Designing a small binder for aspartate 1-decarboxylase

A polar protein surface is a difficult place to bind. This site on aspartate 1-decarboxylase from Cyanobacteriota mixes acidic, basic and uncharged polar groups across strands and loops, and a binder must repay the cost of displacing their water. Every structure and binding outcome here is a computed prediction, and none comes from an experiment.

Target sequence: MHRTFLFSKIHHCTLTETNLEYVGSISIDQTLLDAAGIVPYEQVQVVNMNNGERLVTYAIPAPADSGAVELNGAAARLGTRGDRVIIMTYAQLTSEEIEGFEPRVVLVDQENRVIEDAPVVNASTPELCLT

Starting binder, 78 residues: GIKEEIEYLFEKIEGELNKEMSIEETKKILKEVARKVKEKYGELSDEDLKEIIRIFYRFTGVSAKDWYEYLAALEEVQ

Computed backbone of the complex, before any changes:
Amino acid sequence: MHRTFLFSKIHHCTLTETNLEYVGSISIDQTLLDAAGIVPYEQVQVVNMNNGERLVTYAIPAPADSGAVELNGAAARLGTRGDRVIIMTYAQLTSEEIEGFEPRVVLVDQENRVIEDAPVVNASTPELCLT
Amino acid sequence: GIKEEIEYLFEKIEGELNKEMSIEETKKILKEVARKVKEKYGELSDEDLKEIIRIFYRFTGVSAKDWYEYLAALEEVQ
Repeated sequence: MHRTFLFSKIHHCTLTETNLEYVGSISIDQTLLDAAGIVPYEQVQVVNMNNGERLVTYAIPAPADSGAVELNGAAARLGTRGDRVIIMTYAQLTSEEIEGFEPRVVLVDQENRVIEDAPVVNASTPELCLT
Repeated sequence: GIKEEIEYLFEKIEGELNKEMSIEETKKILKEVARKVKEKYGELSDEDLKEIIRIFYRFTGVSAKDWYEYLAALEEVQ
């Protein structure tokens, strides 16, 4: 049996550009992709905090350290520059894969630079935070 | 600090910035900002040069497609 889990998340990054005439995708600074473990052409879900829009698209790399997060093509109609978005991937995990699994969460500043990479503890993880 | 100075300089010229600027026009503006920051703070690190470009993108919404062109232009100021 497979169950769908959050695999990775880039939390509250800022849209830096929308380009209606570009081929549909989301362009993401390579450093953010690396931090989140997202590879080129991987399916992502994008949620826009400013307007409530949700879309499914694929990720393409933008230059490392550029801070770029850009909606392209039809996706460009679902946000404006300065909007805050959440970028997520999901994975289908077997019962064995759930054990020890931790989704990856990437936090960023207003220039989309990584400020923290914190694991999320799940019920099947034996690792616990000490008090 | 340097980030705040960069932001201040772009705020002063915000009315001259737009998404349709040519690469050459953009390079001139970026170089002038870098020169002014360098005059105030001395030598700029590679990260400082990148910060100039990132803040420019934030003010204008220009695509990051020309990132390497702009970075190379700023390295010439050093």

The starting binder has no reliably predicted position on the target. Each step changes the reference, the best binder so far, and changes carry forward only when a variant takes over that role.

1. What do Glu32Met and Trp67Phe do together? Prediction: binding is essentially unchanged, and neither is kept. Phe67, in helix 4, rests against the target's Pro63, Asp65 and Ser66, while Met32, in helix 2, finds no lasting partner. This local fit brings no overall gain.

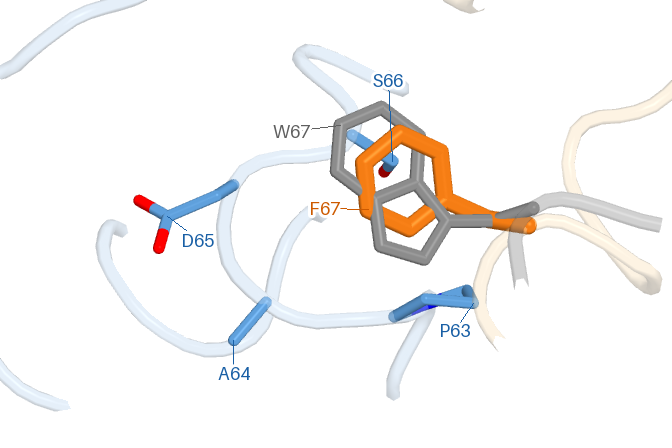
Trp67Phe beside target Pro63, Ala64, Asp65 and Ser66, with the old side chain gray, the new one orange and target residues blue. Only one of the repeated predictions is pictured each time, with dashes for its possible hydrogen bonds; a bond that most other predictions lack is treated as absent in the text.

2. How does Arg54Gln, in helix 3, fare? Prediction: it scores below the reference. The change removes a positive charge, but neither binder docks convincingly, so contacts cannot explain the decline.

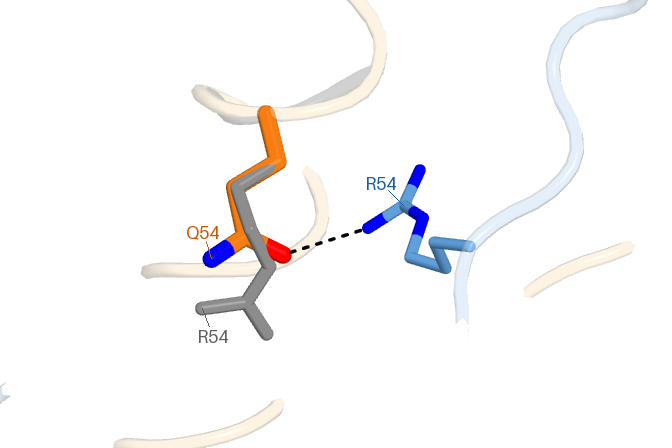
The binder's Arg54Gln in an overlay, with the target's own Arg54.

3. What follows from Glu7Leu, Lys19Met and Arg54Lys? Prediction: binding is reduced. Helix 1 and a loop each trade a charge for a hydrophobic group, while position 54 stays positive. Placement remains uncertain, leaving the cause unknown.

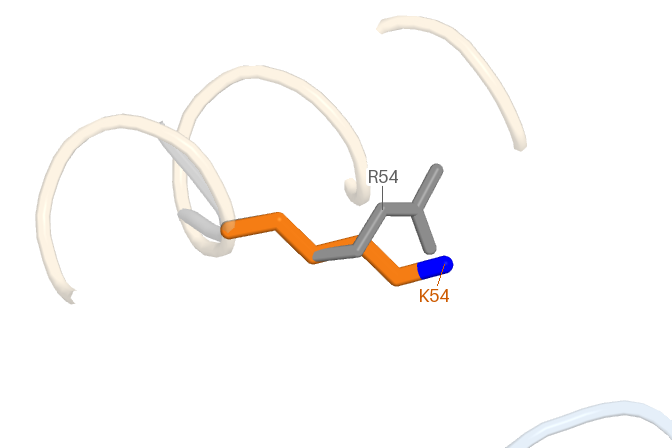
Arg54Lys in an overlay, with no target residue near enough to draw.

4. What does Trp67Phe do alone? Prediction: binding is about the same, and the reference stands. The smaller ring again meets the target's Pro63, Asp65 and Ser66, so this contact does not require Met32.

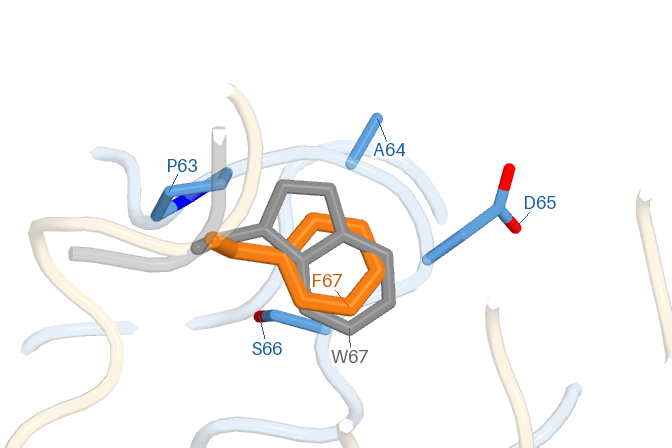
Trp67Phe with target Pro63, Ala64, Asp65 and Ser66.

5. What is the effect of Ala64Pro with Tyr68Lys? Prediction: the pair destabilizes the complex. Proline restricts a binder loop and lysine replaces a ring in helix 4, but there is no dependable interface from which to read a reason.

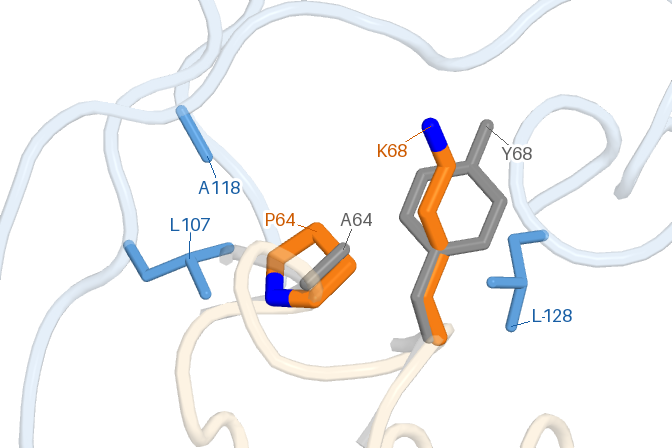
Ala64Pro and Tyr68Lys in an overlay, with target Leu107, Ala118 and Leu128.

6. What happens when Thr60Ser, Trp67Phe and Tyr68Gln are combined? Prediction: binding is improved, and this variant becomes the reference. Phe67 occupies the same patch as before, while Ser60, in helix 3, grazes the target's Arg81 and Gln68 brushes its Ala64. Since Phe67 alone gives no gain, one or both smaller replacements probably contribute, perhaps by letting the surfaces approach.

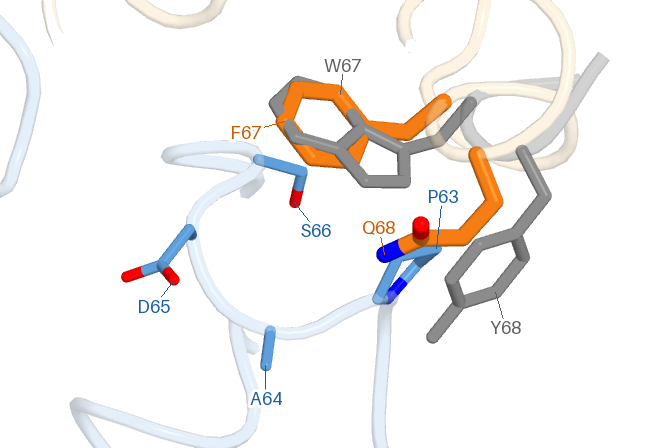
Trp67Phe and Tyr68Gln with target Pro63, Ala64, Asp65 and Ser66.

7. How does the loop change Ser63Met compare? Prediction: it stabilizes the complex and is carried forward. Serine hydrogen-bonds to the target's Glu70, whereas methionine lies against its Asn19 and Tyr22. Burying a long, flexible nonpolar side chain plausibly outweighs a hydrogen bond that water can replace.

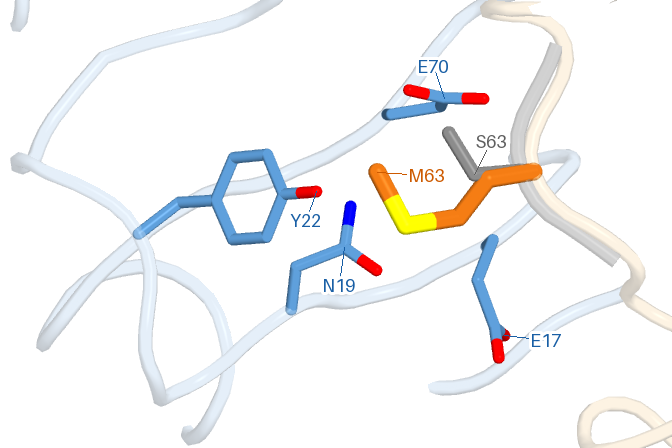
Ser63Met with target Glu17, Asn19, Tyr22 and Glu70.

8. What do Glu7Gln and Arg54Lys bring? Prediction: binding is sharply reduced, and the docking becomes uncertain. In the reference, Glu7 sits near the target's like-charged Glu111. Arg54 hydrogen-bonds to the target's Asp65 backbone and lies along Ser66, Gly67, Glu111 and Arg113, despite the last one's positive charge. Neutralizing Glu7 should ease repulsion, so losing arginine's broad guanidinium group is the likelier, though unproven, cause.

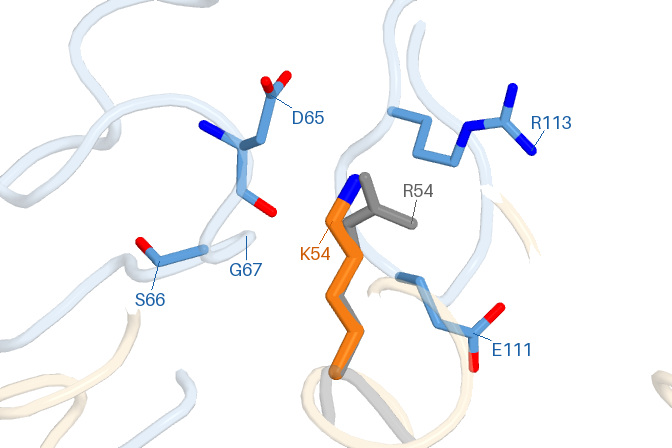
Arg54Lys in an overlay, with target Asp65, Ser66, Gly67, Glu111 and Arg113.

9. What about Glu7Asp with Glu51Ser? Prediction: the variant scores above the reference and replaces it. Both glutamates lie near the target's Glu111. The shorter Asp7 withdraws from contact, and Ser51, in helix 3, hydrogen-bonds to that carboxylate. Binder Arg54 gains a salt bridge to Glu111, while Arg58 loses its own, along with its packing on target Gln110. Relieving acid-to-acid repulsion probably explains the shared gain.

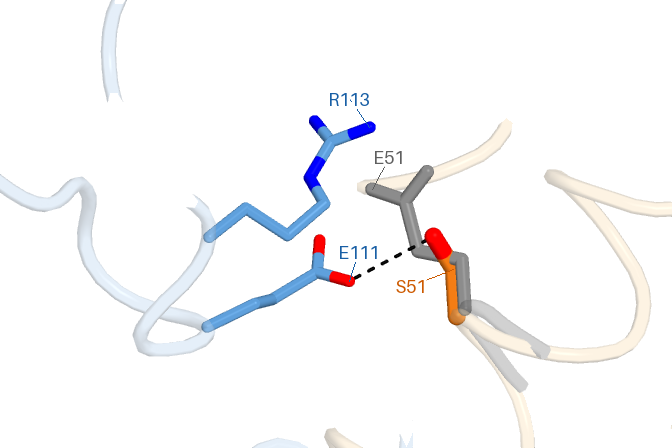
Glu51Ser with target Glu111 and Arg113.

10. How does the binder respond to Ile55Leu, Phe59Tyr and Gly61Pro? Prediction: it scores far below the reference, with no settled placement. In helix 3, Ile55 leans on the target's Glu111 and the Phe59 backbone hydrogen-bonds to its Arg81. Loop residue Gly61 skims target Thr16, Glu17 and Arg81. Proline may distort this turn, but the changes cannot be separated.

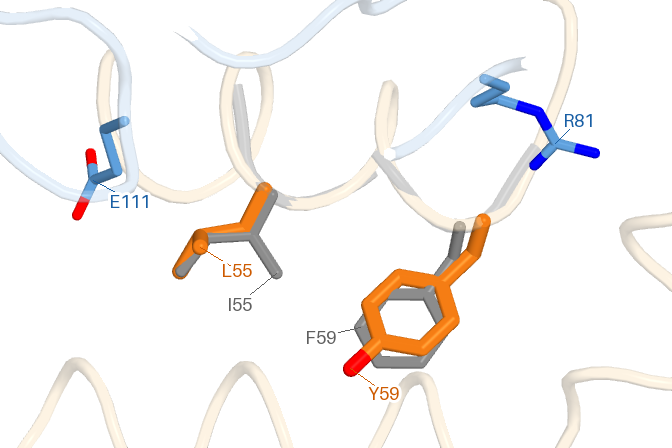
Ile55Leu and Phe59Tyr in an overlay, with target Arg81 and Glu111.

11. What results from Tyr57Phe, Met63Ser and Phe67Tyr? Prediction: the complex is strongly destabilized and loses its defined arrangement. Tyr57, in helix 3, only lightly touches the target's Thr16, Ser66 and Arg81. Serine gives up the methionine packing favored in step 7, and Tyr67 brings a hydroxyl to the ring beside target Pro63. Ser63 allows docking in step 6, so the other changes may share the blame.

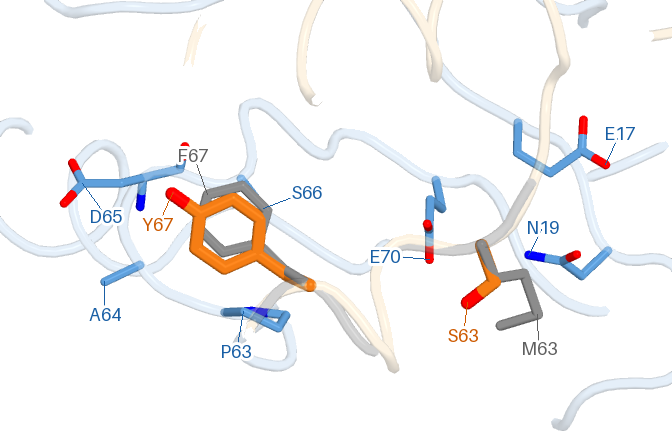
Phe67Tyr and Met63Ser in an overlay, with target Glu17, Asn19, Pro63, Asp65, Ser66 and Glu70.

12. Where do Lys3Glu, Glu47Lys and Ile55Gln lead? Prediction: binding drops steeply, and no clear docking survives. Lys3, in helix 1, forms a salt bridge with the target's Glu111, and Glu47, in helix 3, with its Arg113. The reversals would probably turn both attractions into repulsions, while glutamine makes the Ile55 contact polar.

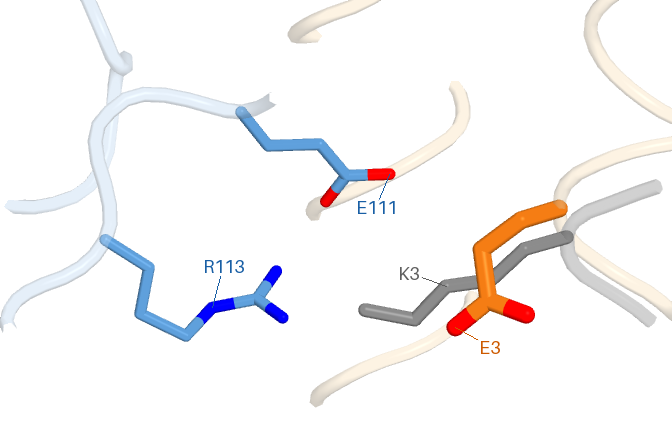
Lys3Glu with target Glu111 and Arg113.

13. How do Arg54Gln, Arg58Trp and Phe67Tyr perform? Prediction: binding is greatly reduced, with placement unresolved. Glutamine cannot reproduce Arg54's salt bridge to the target's Glu111. Arg58, also in helix 3, hydrogen-bonds to the target's Gln110 backbone, a reach tryptophan may not match. Tyr67 again appears in a large decline, though never alone.

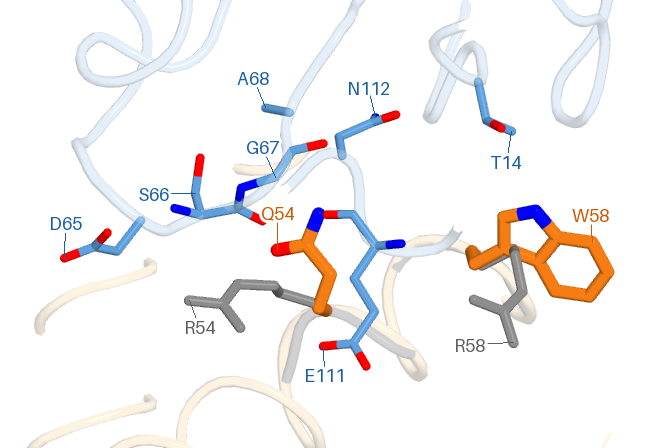
Arg54Gln and Arg58Trp in an overlay, with target Thr14, Asp65, Ser66, Gly67, Glu111 and Asn112.

14. What comes of Lys3Arg, Leu9Gln and Asp48Glu? Prediction: binding is improved, making this the reference. Arg3 keeps the salt bridge to the target's Glu111, adds a hydrogen bond to Gln110, and no longer shows lysine's close approach to Arg113. Binder Arg58 also settles against target Thr14. Positions 9 and 48 make no persistent contact before or after, suggesting without isolating a benefit from Arg3.

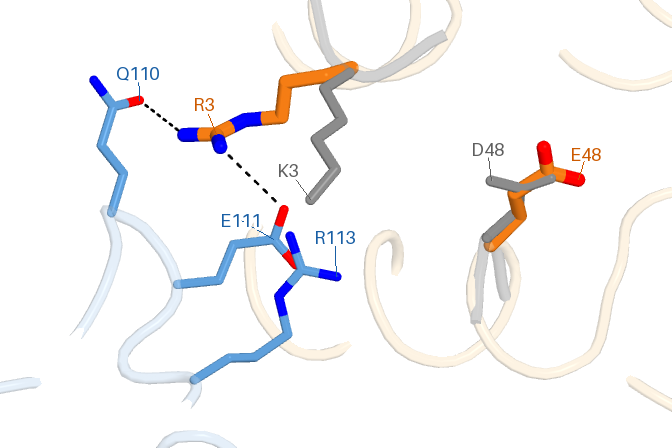
Lys3Arg and Asp48Glu with target Gln110, Glu111 and Arg113.

15. What do Arg58Tyr, Ser60Asp and Phe67Leu produce? Prediction: they severely destabilize the complex, leaving its geometry in doubt. Tyrosine removes the arginine that spans the target's Thr14 and Gln110, and leucine removes the flat ring against its Pro63, Asp65 and Ser66. Any attraction between Asp60 and target Arg81 apparently fails to compensate.

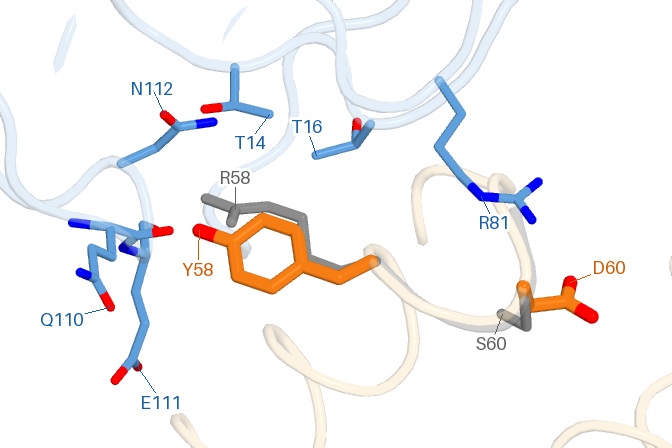
Arg58Tyr and Ser60Asp in an overlay, with target Thr14, Thr16, Arg81, Gln110 and Glu111.

16. What does Phe59Arg do by itself? Prediction: it scores far below the reference and has no reliable docking. Phe59 bonds to the target's Arg81 through its backbone, which arginine also has, so that contact does not explain the loss. The new charge may repel Arg81, or the ring may support the binder's fold.

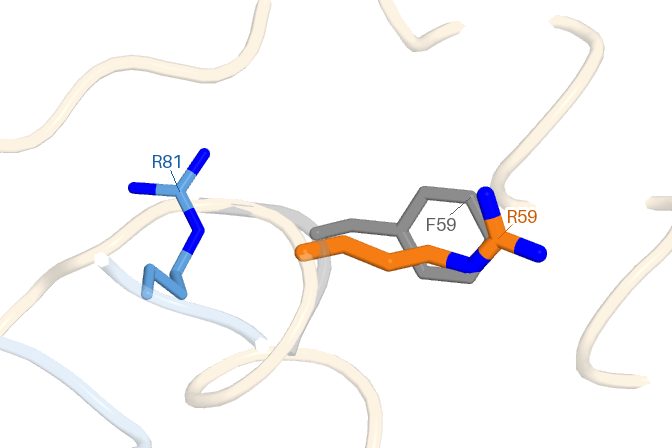
Phe59Arg in an overlay, with target Arg81.

17. How do Arg3Tyr, Ser51Asp and Gly61Tyr compare? Prediction: binding is much reduced, and the interface becomes undefined. The target's Glu111 loses its salt bridge with Arg3 and faces an acid in place of Ser51's hydroxyl. Tyr61 may also crowd the target's Thr16, Glu17 and Arg81. Any of these could contribute.

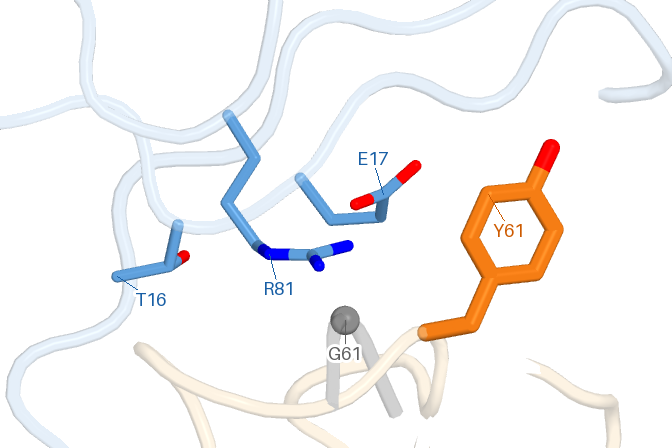
Gly61Tyr in an overlay, with target Thr16, Glu17 and Arg81.

The best design is the variant from step 14, which also inherits the changes from steps 6, 7 and 9. It scores far above the starting binder, and its interface is predicted with confidence.

Final binder: GIREEIDYQFEKIEGELNKEMSIEETKKILKEVARKVKEKYGELSDEELKSIIRIFYRFSGVMAKDFQEYLAALEEVQ

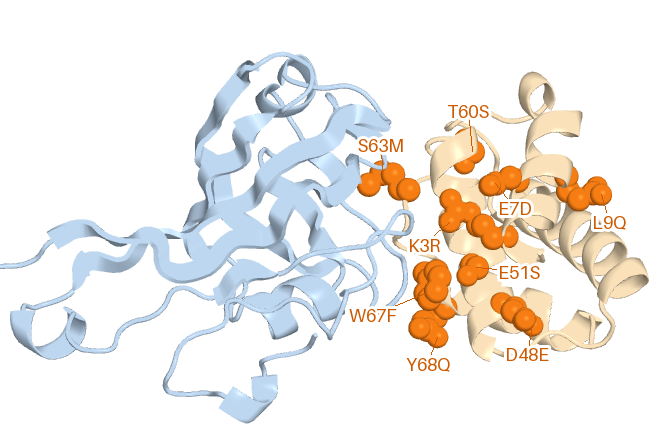
The final complex, with the target pale blue, the binder pale orange and side chains that differ from the start as orange spheres.

For this target, the predictions favor matched charges alongside nonpolar packing. The target's Glu111 suits positive or hydroxyl partners, supplied by binder Arg3, Arg54 and Ser51. Further salt bridges join binder Lys19, Glu47 and Lys50 to target Glu17, Arg113 and Asp65, respectively. Binder Arg58 reaches target Thr14 and Gln110, while backbone hydrogen bonds link binder positions 58 and 59 to target Arg81, and position 64 to target Glu70. Packing comes from a flexible Met63 against the target's Asn19, Tyr22 and Glu70, and an aromatic Phe67 against its Pro63, Asp65 and Ser66.

The predictions argue most directly against arginine at binder position 59. Evidence from combined changes also discourages acids facing the target's Glu111, a positive charge at binder position 47, and replacing the binder's Arg54, Arg58, Gly61 or Phe67.